# Substitutions at the interface between an antibody Fv and ribosomal protein uL23

The starting design is an antibody Fv modelled against large ribosomal subunit protein uL23 from Caldivirga maquilingensis. All structures and outcomes described here come from computational prediction, not from laboratory measurement.

Target sequence: MSTQPIITRFVLTEKAIRLAEKENTLTIVVPRSVNKKVIKDYVEKAYKVKVIDVRTLITMEGEKKAYVRLSSENNAIELLTNLGLL

Starting design: VH: QVQLQQSGPRLVRPSQTLSLTCAISGDSVDNENRFWSWIRQSPSRGLEWLGRTGYLAFWMNDYAVSVKSRITVNPDTSRNQFTLQLNSVTPEDTALYYCARDPRPSPSSKKGVKFYWGQGTLVTVSS VL: QSALTQPASVSGSPGQSITISCTGTSSDGGRLYRVNWYQQHPDKAPKVLLYEVNKRPSGVSSRFSGSKSGNTASLTISGLQAEDQADYHCSSIIIDENWVFGGGTKLTVL

Structure prediction before any mutation:
């Protein structure tokens, strides 16, 4: 039995990193079938953080991109560093 | 006692898929304190990080921009290994390929950090 | 071309200290995230000397030290010895490129 990951990748473009620094917001790509509640629950459980807002859009390439804002008790840049992404 | 043992073909034809395996002993591929990477080295481009996989509540993958359209790195917990698949190879993919274990950053760093590399596999892409 | 620039070569005499630079040149002002340094002798796999800018793995001599200022990371080798003659590589996470290696620096011990 395989488990499909909720997060397919982290977006680490200059814009995405600026959002993490300035707005405490992660940018991720998820399957199109995954809704905001699933994203919030997944991020909170996987990284032991509190999520205060999730916004999504479908890119020109057909991917679902999510912007996940963390509560002020958490730091998005620190999370990316602890995950080894930065 | 951690060892990374590489296996796979040493000659691959252009347009085919390059597949390499890195078998792990002394550690587990789903160890949350590790990333498992593929790196290659060639005279023309030097060292290139290709991608990695790691487990933290779910499997994460990161790939180098230069290969992300062609690469897959797959963990296999039942065999305790991880694989590299690189599609549509050309002679420019000829290189010495390494697998490696990278420690995940830890704020508390209670034990010495060790890095492990496989023995290397020279893969030639030619007709 | 790599987003990390290293000098092609450096040299020093036994007992001296030398420094090898690694400078980011990417669109984000060349920021360096998570800098590693590697030593590579001919026909051998790279060996990690430093990680996270200035941390040494077990078994690496304290003669190797690292620092970062602005967009430039530096590896310093003090008390230079003949066996230090090797290629030295840096790597870092670069925005929009993920992990990148520098082009490498050949160190010659005179």
């Amino acid at each position: 039995m395989s488990t499909q990951p909720i997060i397919t990748r982290f977006v680490l473009t200059e814009k995405a990193i600026r959002l993490a620094e300035k707005e405490n917001t992660l940018t991720i790509v998820v399957p199109r079938s995954v809704n905001k509640k699933v994203i919030k629950d997944y991020v909170e459980k996987a990284y032991k953080v509190k999520v205060i807002d999730v916004r999504t859009l479908i890119t020109m390439e057909g991917e679902k991109k999510a912007y996940v804002r963390l509560s002020s008790e958490n730091n998005a840049i620190e999370l990316l560093t602890n995950l080894g992404l930065l | 006692q951690v060892q990374l043992q590489q296996s796979g073909p040493r000659l691959v034809r252009p347009s085919q898929t390059l597949s390499l395996t890195c078998a792990i002993s002394g550690d587990s591929v789903d160890n949350e304190n590790r990333f498992w990477s593929w790196i290659r080295q060639s005279p023309s481009r030097g060292l290139e990080w290709l991608g990695r996989t790691g487990y933290l509540a779910f499997w994460m993958n990161d790939y180098a921009v230069s290969v992300k359209s062609r690469i897959t790195v797959n963990p296999d917990t039942s065999r305790n290994q991880f694989t590299l698949q690189l599609n549509s190879v050309t002679p420019e993919d000829t290189a010495l390929y390494y697998c490696a274990r990278d420690p995940r950053p830890s704020p508390s760093s209670k034990k010495g950090v060790k890095f492990y590399w496989g023995q290397g596999t020279l893969v030639t892409v030619s007709s | 071309q790599s987003a990390l620039t290293q000098p092609a070569s450096v040299s020093g005499s036994p007992g001296q200290s030398i420094t090898i630079s690694c400078t980011g040149t990417s669109s984000d002002g060349g920021r360096l995230y998570r800098v590693n340094w590697y030593q590579q002798h001919p026909d051998k796999a790279p060996k990690v000397l430093l990680y996270e800018v200035n941390k040494r793995p077990s078994g690496v001599s304290s003669r190797f030290s690292g620092s970062k200022s602005g967009n430039t990371a530096s590896l310093t080798i003090s008390g230079l010895q003949a066996e230090d003659q090797a290629d030295y590589h840096c790597s870092s996470i670069i925005i929009d490129e993920n992990w990148v290696f520098g082009g490498g620096t050949k160190l010659t011990v005179l």

Numbering is sequential along each chain, and binder residues are marked heavy or light. The heavy chain covers target Asn82, Leu83 and Gly84, chiefly through its Phe35, Arg52, Arg104 and Pro105, while CDR-H2 also reaches target Pro5, Ile7 and Tyr47. Light Tyr33, Arg34 and Ile93 gather around target Leu86. Light Ile95 lies against target Thr13, Glu14 and Ile17, and light Arg31 forms a salt bridge with target Glu21.

Each candidate is built from and compared with the reference, the best design up to that point.

## CDR-H3 at target Gly84

Candidate 1 carries heavy P105L, replacing a proline that rests on target Gly84. The substitution is predicted to be tolerated, and the reference stays as it is. The leucine contacts target Leu83 instead. Light Arg34 gains a hydrogen bond to the backbone of target Thr81, while heavy Arg104 loses its bond to the backbone of target Asn82, so the changes may offset each other.

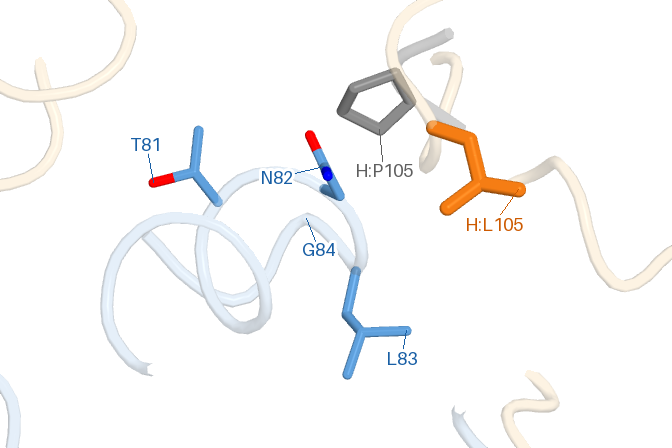
Heavy P105L is shown with the old side chain in gray, the new one in orange, and target Thr81, Asn82, Leu83 and Gly84 in blue. Throughout, dashed lines are the polar contacts of just the one model drawn; the discussion ignores those that don't recur across predictions.

## The light-chain loops and neighboring CDR-H1

Candidate 2 combines light D28E and Y33N in CDR-L1, where the aspartate grazes target Glu14 and the tyrosine lies against target Leu86. The pair is predicted to impair binding and is dropped. The complex can no longer be modelled with confidence. Loss of aromatic packing is a plausible cause, but it cannot be separated from the effect of lengthening an acidic side chain near target Glu14.

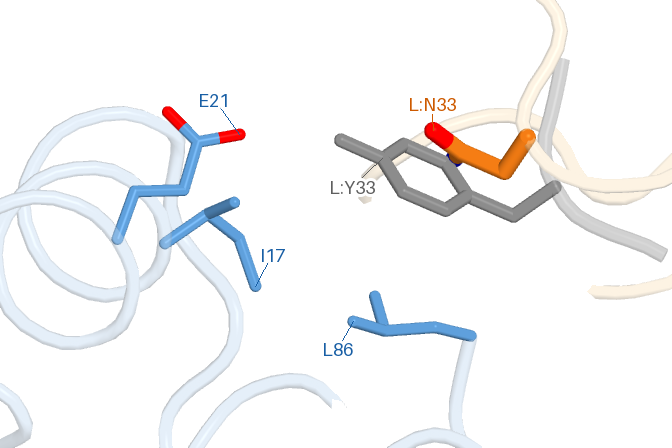
Light Y33N is shown with target Ile17, Glu21 and Leu86.

Candidate 3 introduces light R34G, removing a CDR-L1 side chain that contacts target Leu86. Predicted affinity decreases, and the arginine is retained. No reliable binding geometry emerges, but glycine offers no side chain for packing and might also loosen the loop.

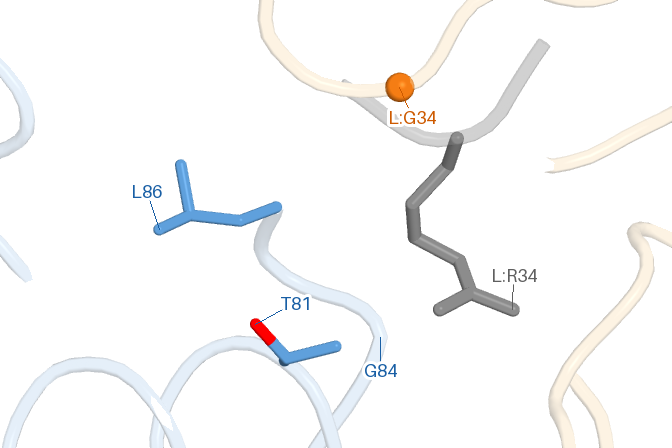
Light R34G appears beside target Thr81, Gly84 and Leu86.

Candidate 4, light R34L, exchanges the same arginine on target Leu86 for a branched hydrophobic residue. It is disfavored by the calculation and set aside. Its placement on the target is uncertain, so new contacts cannot be assigned. The result suggests that hydrophobic character alone does not replace what arginine provides.

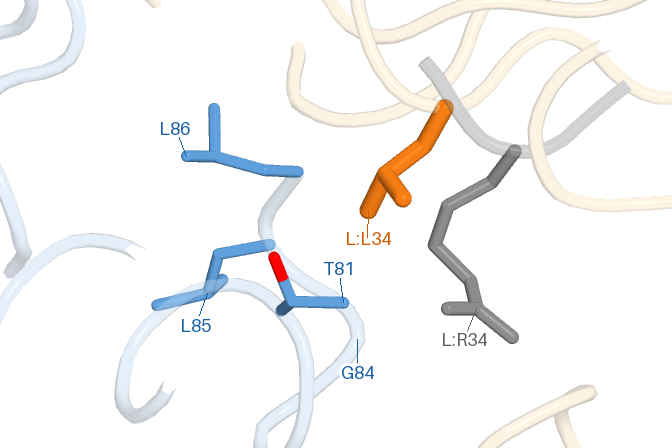
Light R34L is drawn with target Thr81, Gly84, Leu85 and Leu86.

Candidate 5 makes light I95H in CDR-L3, where isoleucine nestles against target Thr13, Glu14 and Ile17. The substitution is predicted to be damaging and is not kept. There is no dependable model of the new contacts, although a flat, polar imidazole may fit this patch less well than an aliphatic side chain.

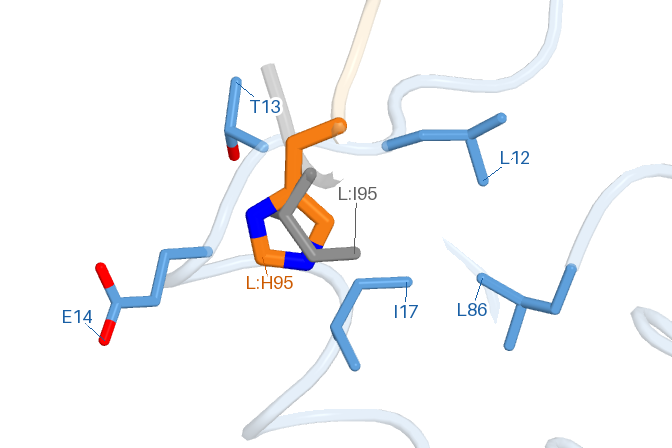
Light I95H is shown among target Leu12, Thr13, Glu14, Ile17 and Leu86.

Candidate 6 carries light D96T. The aspartate hydrogen-bonds to the backbone of target Glu14 but also brings a negative charge close to that residue's carboxylate. Predicted affinity is essentially unchanged, and the reference stands. Threonine only brushes target Glu14, while light Tyr33 gains a hydrogen bond to target Glu21. Relief of repulsion and the new bond may roughly balance the lost backbone interaction.

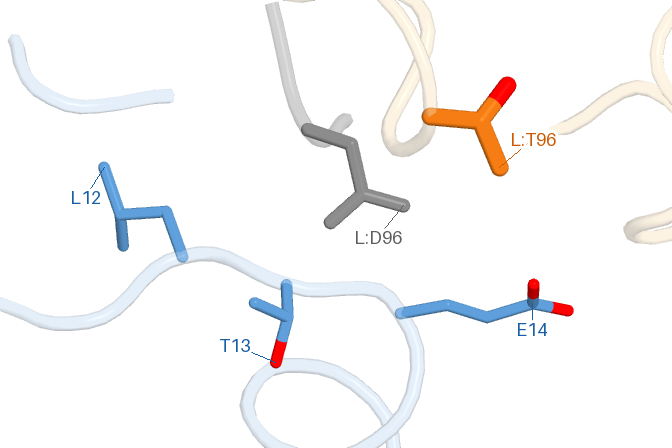
Light D96T appears with target Leu12, Thr13 and Glu14.

Candidate 7, light R34F, puts an aromatic ring in place of the arginine lying on target Leu86. It is inferior by the score and is discarded. The Fv has no well-defined position on the target, and bulk alone appears insufficient to reproduce the role of the flexible, charged side chain.

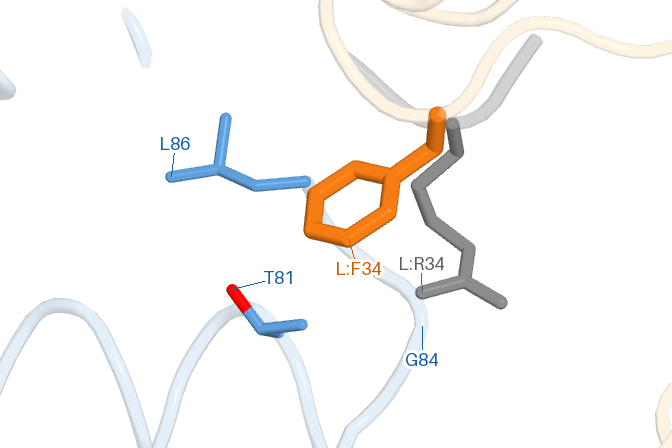
Light R34F is laid onto the earlier design's pose, with target Thr81, Gly84 and Leu86.

Candidate 8 introduces heavy F35W in CDR-H1, enlarging a ring that touches target Leu83 and Gly84. The calculation treats it as neutral, so phenylalanine remains. Tryptophan hydrogen-bonds to the backbone of target Leu83 and contacts target Leu85, but heavy Arg104 loses its bond to the backbone of target Asn82. Either aromatic residue seems to fit, with some interactions traded for others.

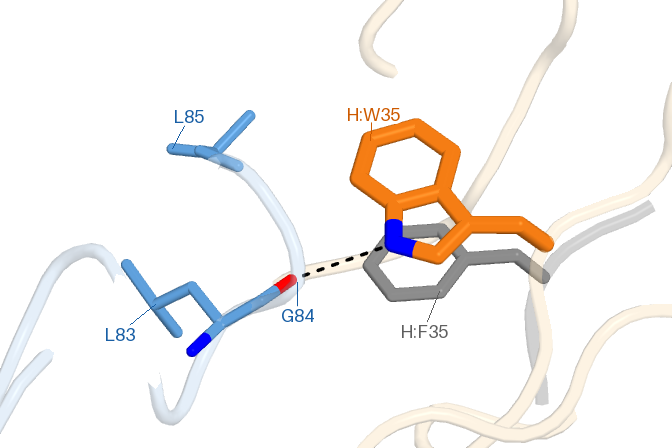
Heavy F35W is shown beside target Leu83, Gly84 and Leu85.

Candidate 9 makes light N98G at a CDR-L3 position with no persistent target contact. It is predicted to be tolerated but is not carried forward. Glycine likewise does not engage the target. Heavy Pro105 gains contact with target Asn82 and heavy Phe58 loses contact with target Ile7, indirect shifts with no evident net effect.

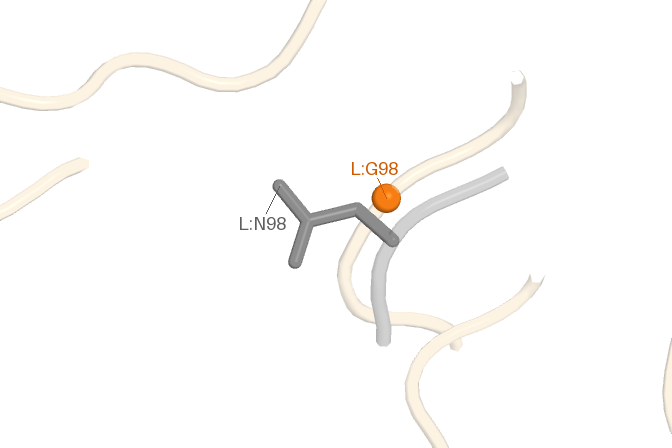
Light N98G is shown with no target residue close enough to be drawn.

Candidate 10, light R34V, replaces the arginine against target Leu86 with a short, β-branched residue. It is predicted to impair binding, and the starting design remains the reference. The bound arrangement is again unresolved. Since glycine, leucine, phenylalanine and valine are all disfavored, the reach, charge or hydrogen bonding of arginine probably matters, which its packing on target Leu86 does not itself reveal.

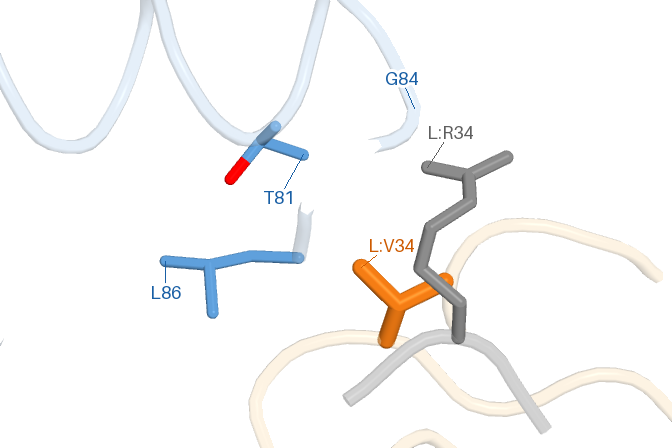
Light R34V is drawn with target Thr81, Gly84 and Leu86.

## CDR-H2 at the target's N-terminal segment and Tyr42 helix

Candidate 11 carries heavy F58Q, replacing a ring that sits against target Pro5, Ile7 and Tyr47. Predicted affinity increases, and this candidate becomes the reference. Glutamine keeps the contacts with target Pro5 and Ile7, hydrogen-bonds to the backbone of target Ile6 and Ile7, and both touches and hydrogen-bonds to target Tyr42. Heavy Met60 also comes to rest on target Phe10. The amide probably satisfies polar groups that a phenyl ring can only cover.

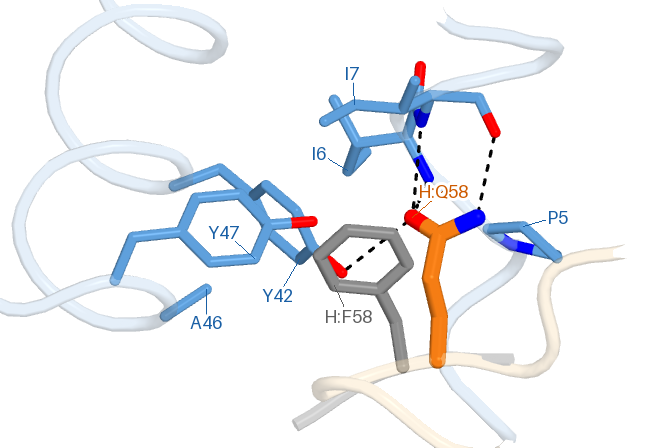
Heavy F58Q appears among target Pro5, Ile6, Ile7, Tyr42, Ala46 and Tyr47.

Candidate 12 introduces heavy A57F, where the alanine touches target Ala46. The substitution is predicted to be advantageous and joins heavy F58Q in the reference. Phenylalanine extends over target Lys45 as well as Ala46. The likely benefit is greater burial of the helix surface, since even a lysine offers an aliphatic stem against which a ring can lie.

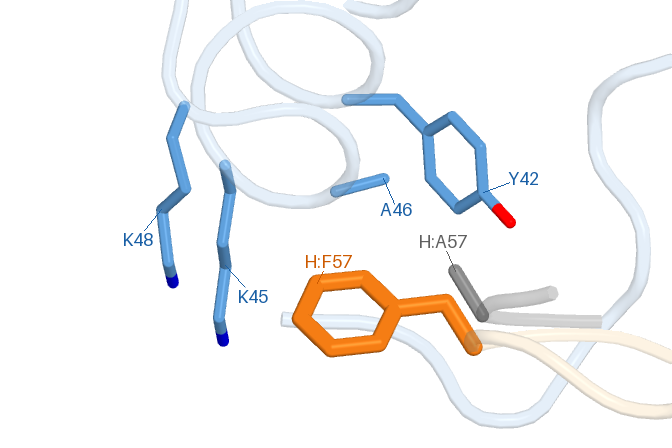
Heavy A57F is shown with target Tyr42, Lys45, Ala46 and Lys48.

## CDR-L1 at target Leu86

Candidate 13 makes light Y33W, exchanging the tyrosine on target Leu86 for a larger aromatic residue. It is favored by the calculation and becomes the reference. Tryptophan retains that contact and also reaches target Ile17 and Ile77, while heavy Phe57 gains contact with target Tyr42. The indole seems to span a hydrophobic patch that tyrosine covers only partly. This reading is consistent with the disfavored candidate containing light Y33N, although that substitution is not examined alone.

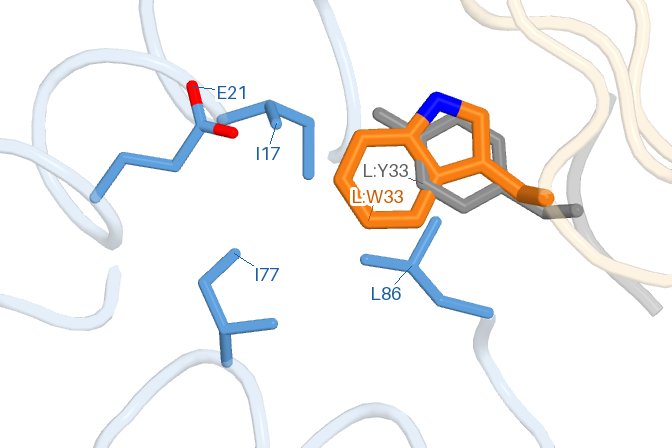
Light Y33W is drawn with target Ile17, Glu21, Ile77 and Leu86.

## CDR-H2 between target Leu83 and the Tyr42 helix

Candidate 14 combines heavy G54R and L56I. In the current reference, the glycine makes no consistent target contact and the leucine only skims target Leu83. The pair is predicted to improve binding, and both substitutions enter the reference. Arginine hydrogen-bonds to the backbone of target Leu83, and isoleucine packs against the same residue.

Nearby, heavy Arg52 settles against target Gly84, heavy Arg104 gains a hydrogen bond to target Asn82, and heavy Pro105 meets target Thr81. Light Arg34 loses a bond to the backbone of target Thr81 present in the preceding reference, and the charge of light Asp96 is no longer close to target Glu14. A closer fit around target Leu83 may explain the gain, but neither substitution can be credited individually.

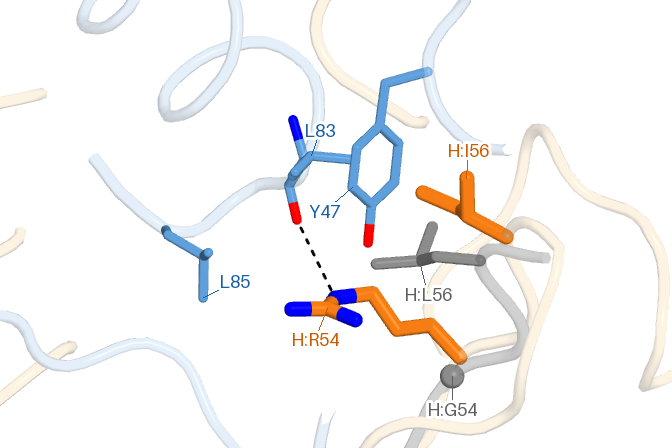
Heavy G54R and L56I are shown with target Tyr47, Leu83 and Leu85.

Candidate 15 carries heavy F57P, removing the ring that lies across target Tyr42, Lys45 and Ala46. Predicted affinity decreases, so phenylalanine is kept. Proline contacts target Ala46 and Tyr47. Heavy Met60 gains contact with target Leu85, but packing is lost between heavy Gln58 and target Ile7, and between heavy Pro105 and target Gly84. Reduced coverage of target Tyr42 and Lys45 is a likely cause, perhaps compounded by proline's constraint on the loop.

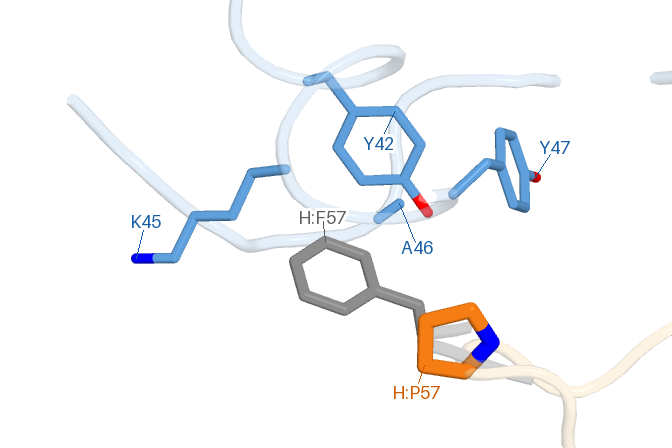
Heavy F57P appears beside target Tyr42, Lys45, Ala46 and Tyr47.

Candidate 16, heavy F57Y, adds a hydroxyl to the same ring on target Tyr42, Lys45 and Ala46. It is comparable by the score, and the reference is unchanged. Tyrosine touches the same residues, suggesting that the ring supplies the useful surface and the hydroxyl adds little.

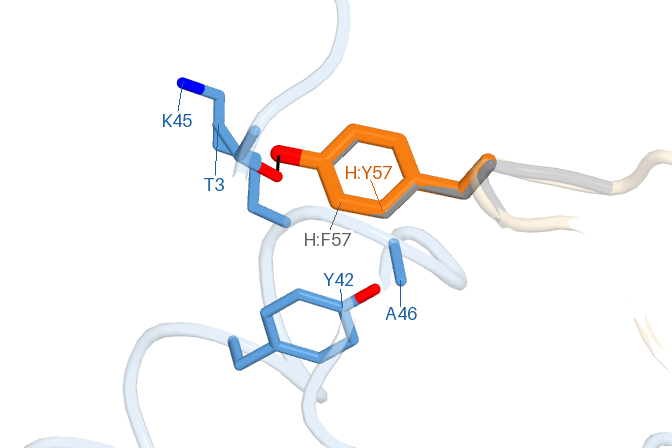
Heavy F57Y is drawn with target Thr3, Tyr42, Lys45 and Ala46.

## The interface as a whole

The best design overall is candidate 14, which carries heavy G54R, L56I, A57F and F58Q together with light Y33W. It is far superior to the starting design by the score, and its interface is predicted with confidence.

Final design: VH: QVQLQQSGPRLVRPSQTLSLTCAISGDSVDNENRFWSWIRQSPSRGLEWLGRTRYIFQWMNDYAVSVKSRITVNPDTSRNQFTLQLNSVTPEDTALYYCARDPRPSPSSKKGVKFYWGQGTLVTVSS VL: QSALTQPASVSGSPGQSITISCTGTSSDGGRLWRVNWYQQHPDKAPKVLLYEVNKRPSGVSSRFSGSKSGNTASLTISGLQAEDQADYHCSSIIIDENWVFGGGTKLTVL

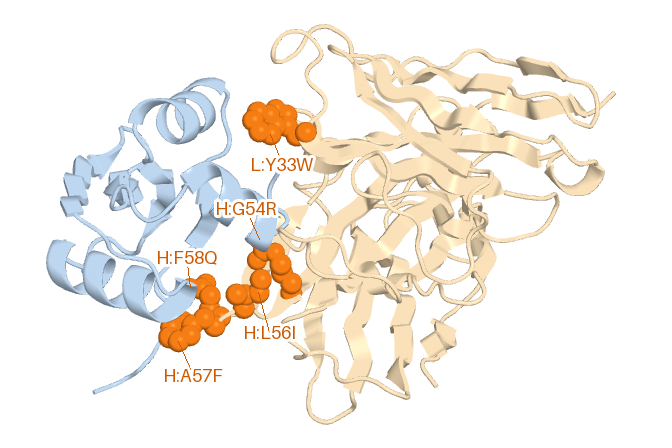
The whole final complex is shown with the target in pale blue, the binder in pale orange, and side chains that differ from the start as orange spheres.

Against this target, the predictions favor aromatic residues on nonpolar surfaces and polar side chains at accessible backbone. Tryptophan is preferred at light 33, bridging target Ile17, Ile77 and Leu86. Phenylalanine or tyrosine suits heavy 57, over target Tyr42, Lys45 and Ala46. At the adjacent heavy 58, glutamine is favored over phenylalanine, apparently because it can bond to target Tyr42 and the backbone of target Ile7.

Along target Asn82 to Gly84, the favored arrangement has heavy Arg52, Arg54 and Arg104 bonding to the backbone, with packing from heavy Phe35, Ile56 and Pro105. Heavy Arg54 and Ile56 are supported only as a pair. The predictions also favor keeping arginine at light 34 and aliphatic isoleucine at light 95. Light Arg31 and Ile93 maintain their contacts with target Glu21 and Leu86, respectively, but are not varied.

The calculations argue against glycine or the tested hydrophobic residues at light 34, histidine at light 95, proline at heavy 57, and light D28E combined with Y33N. Heavy P105L and F35W and light D96T and N98G are each predicted to be tolerated in the starting design, without a clear advantage.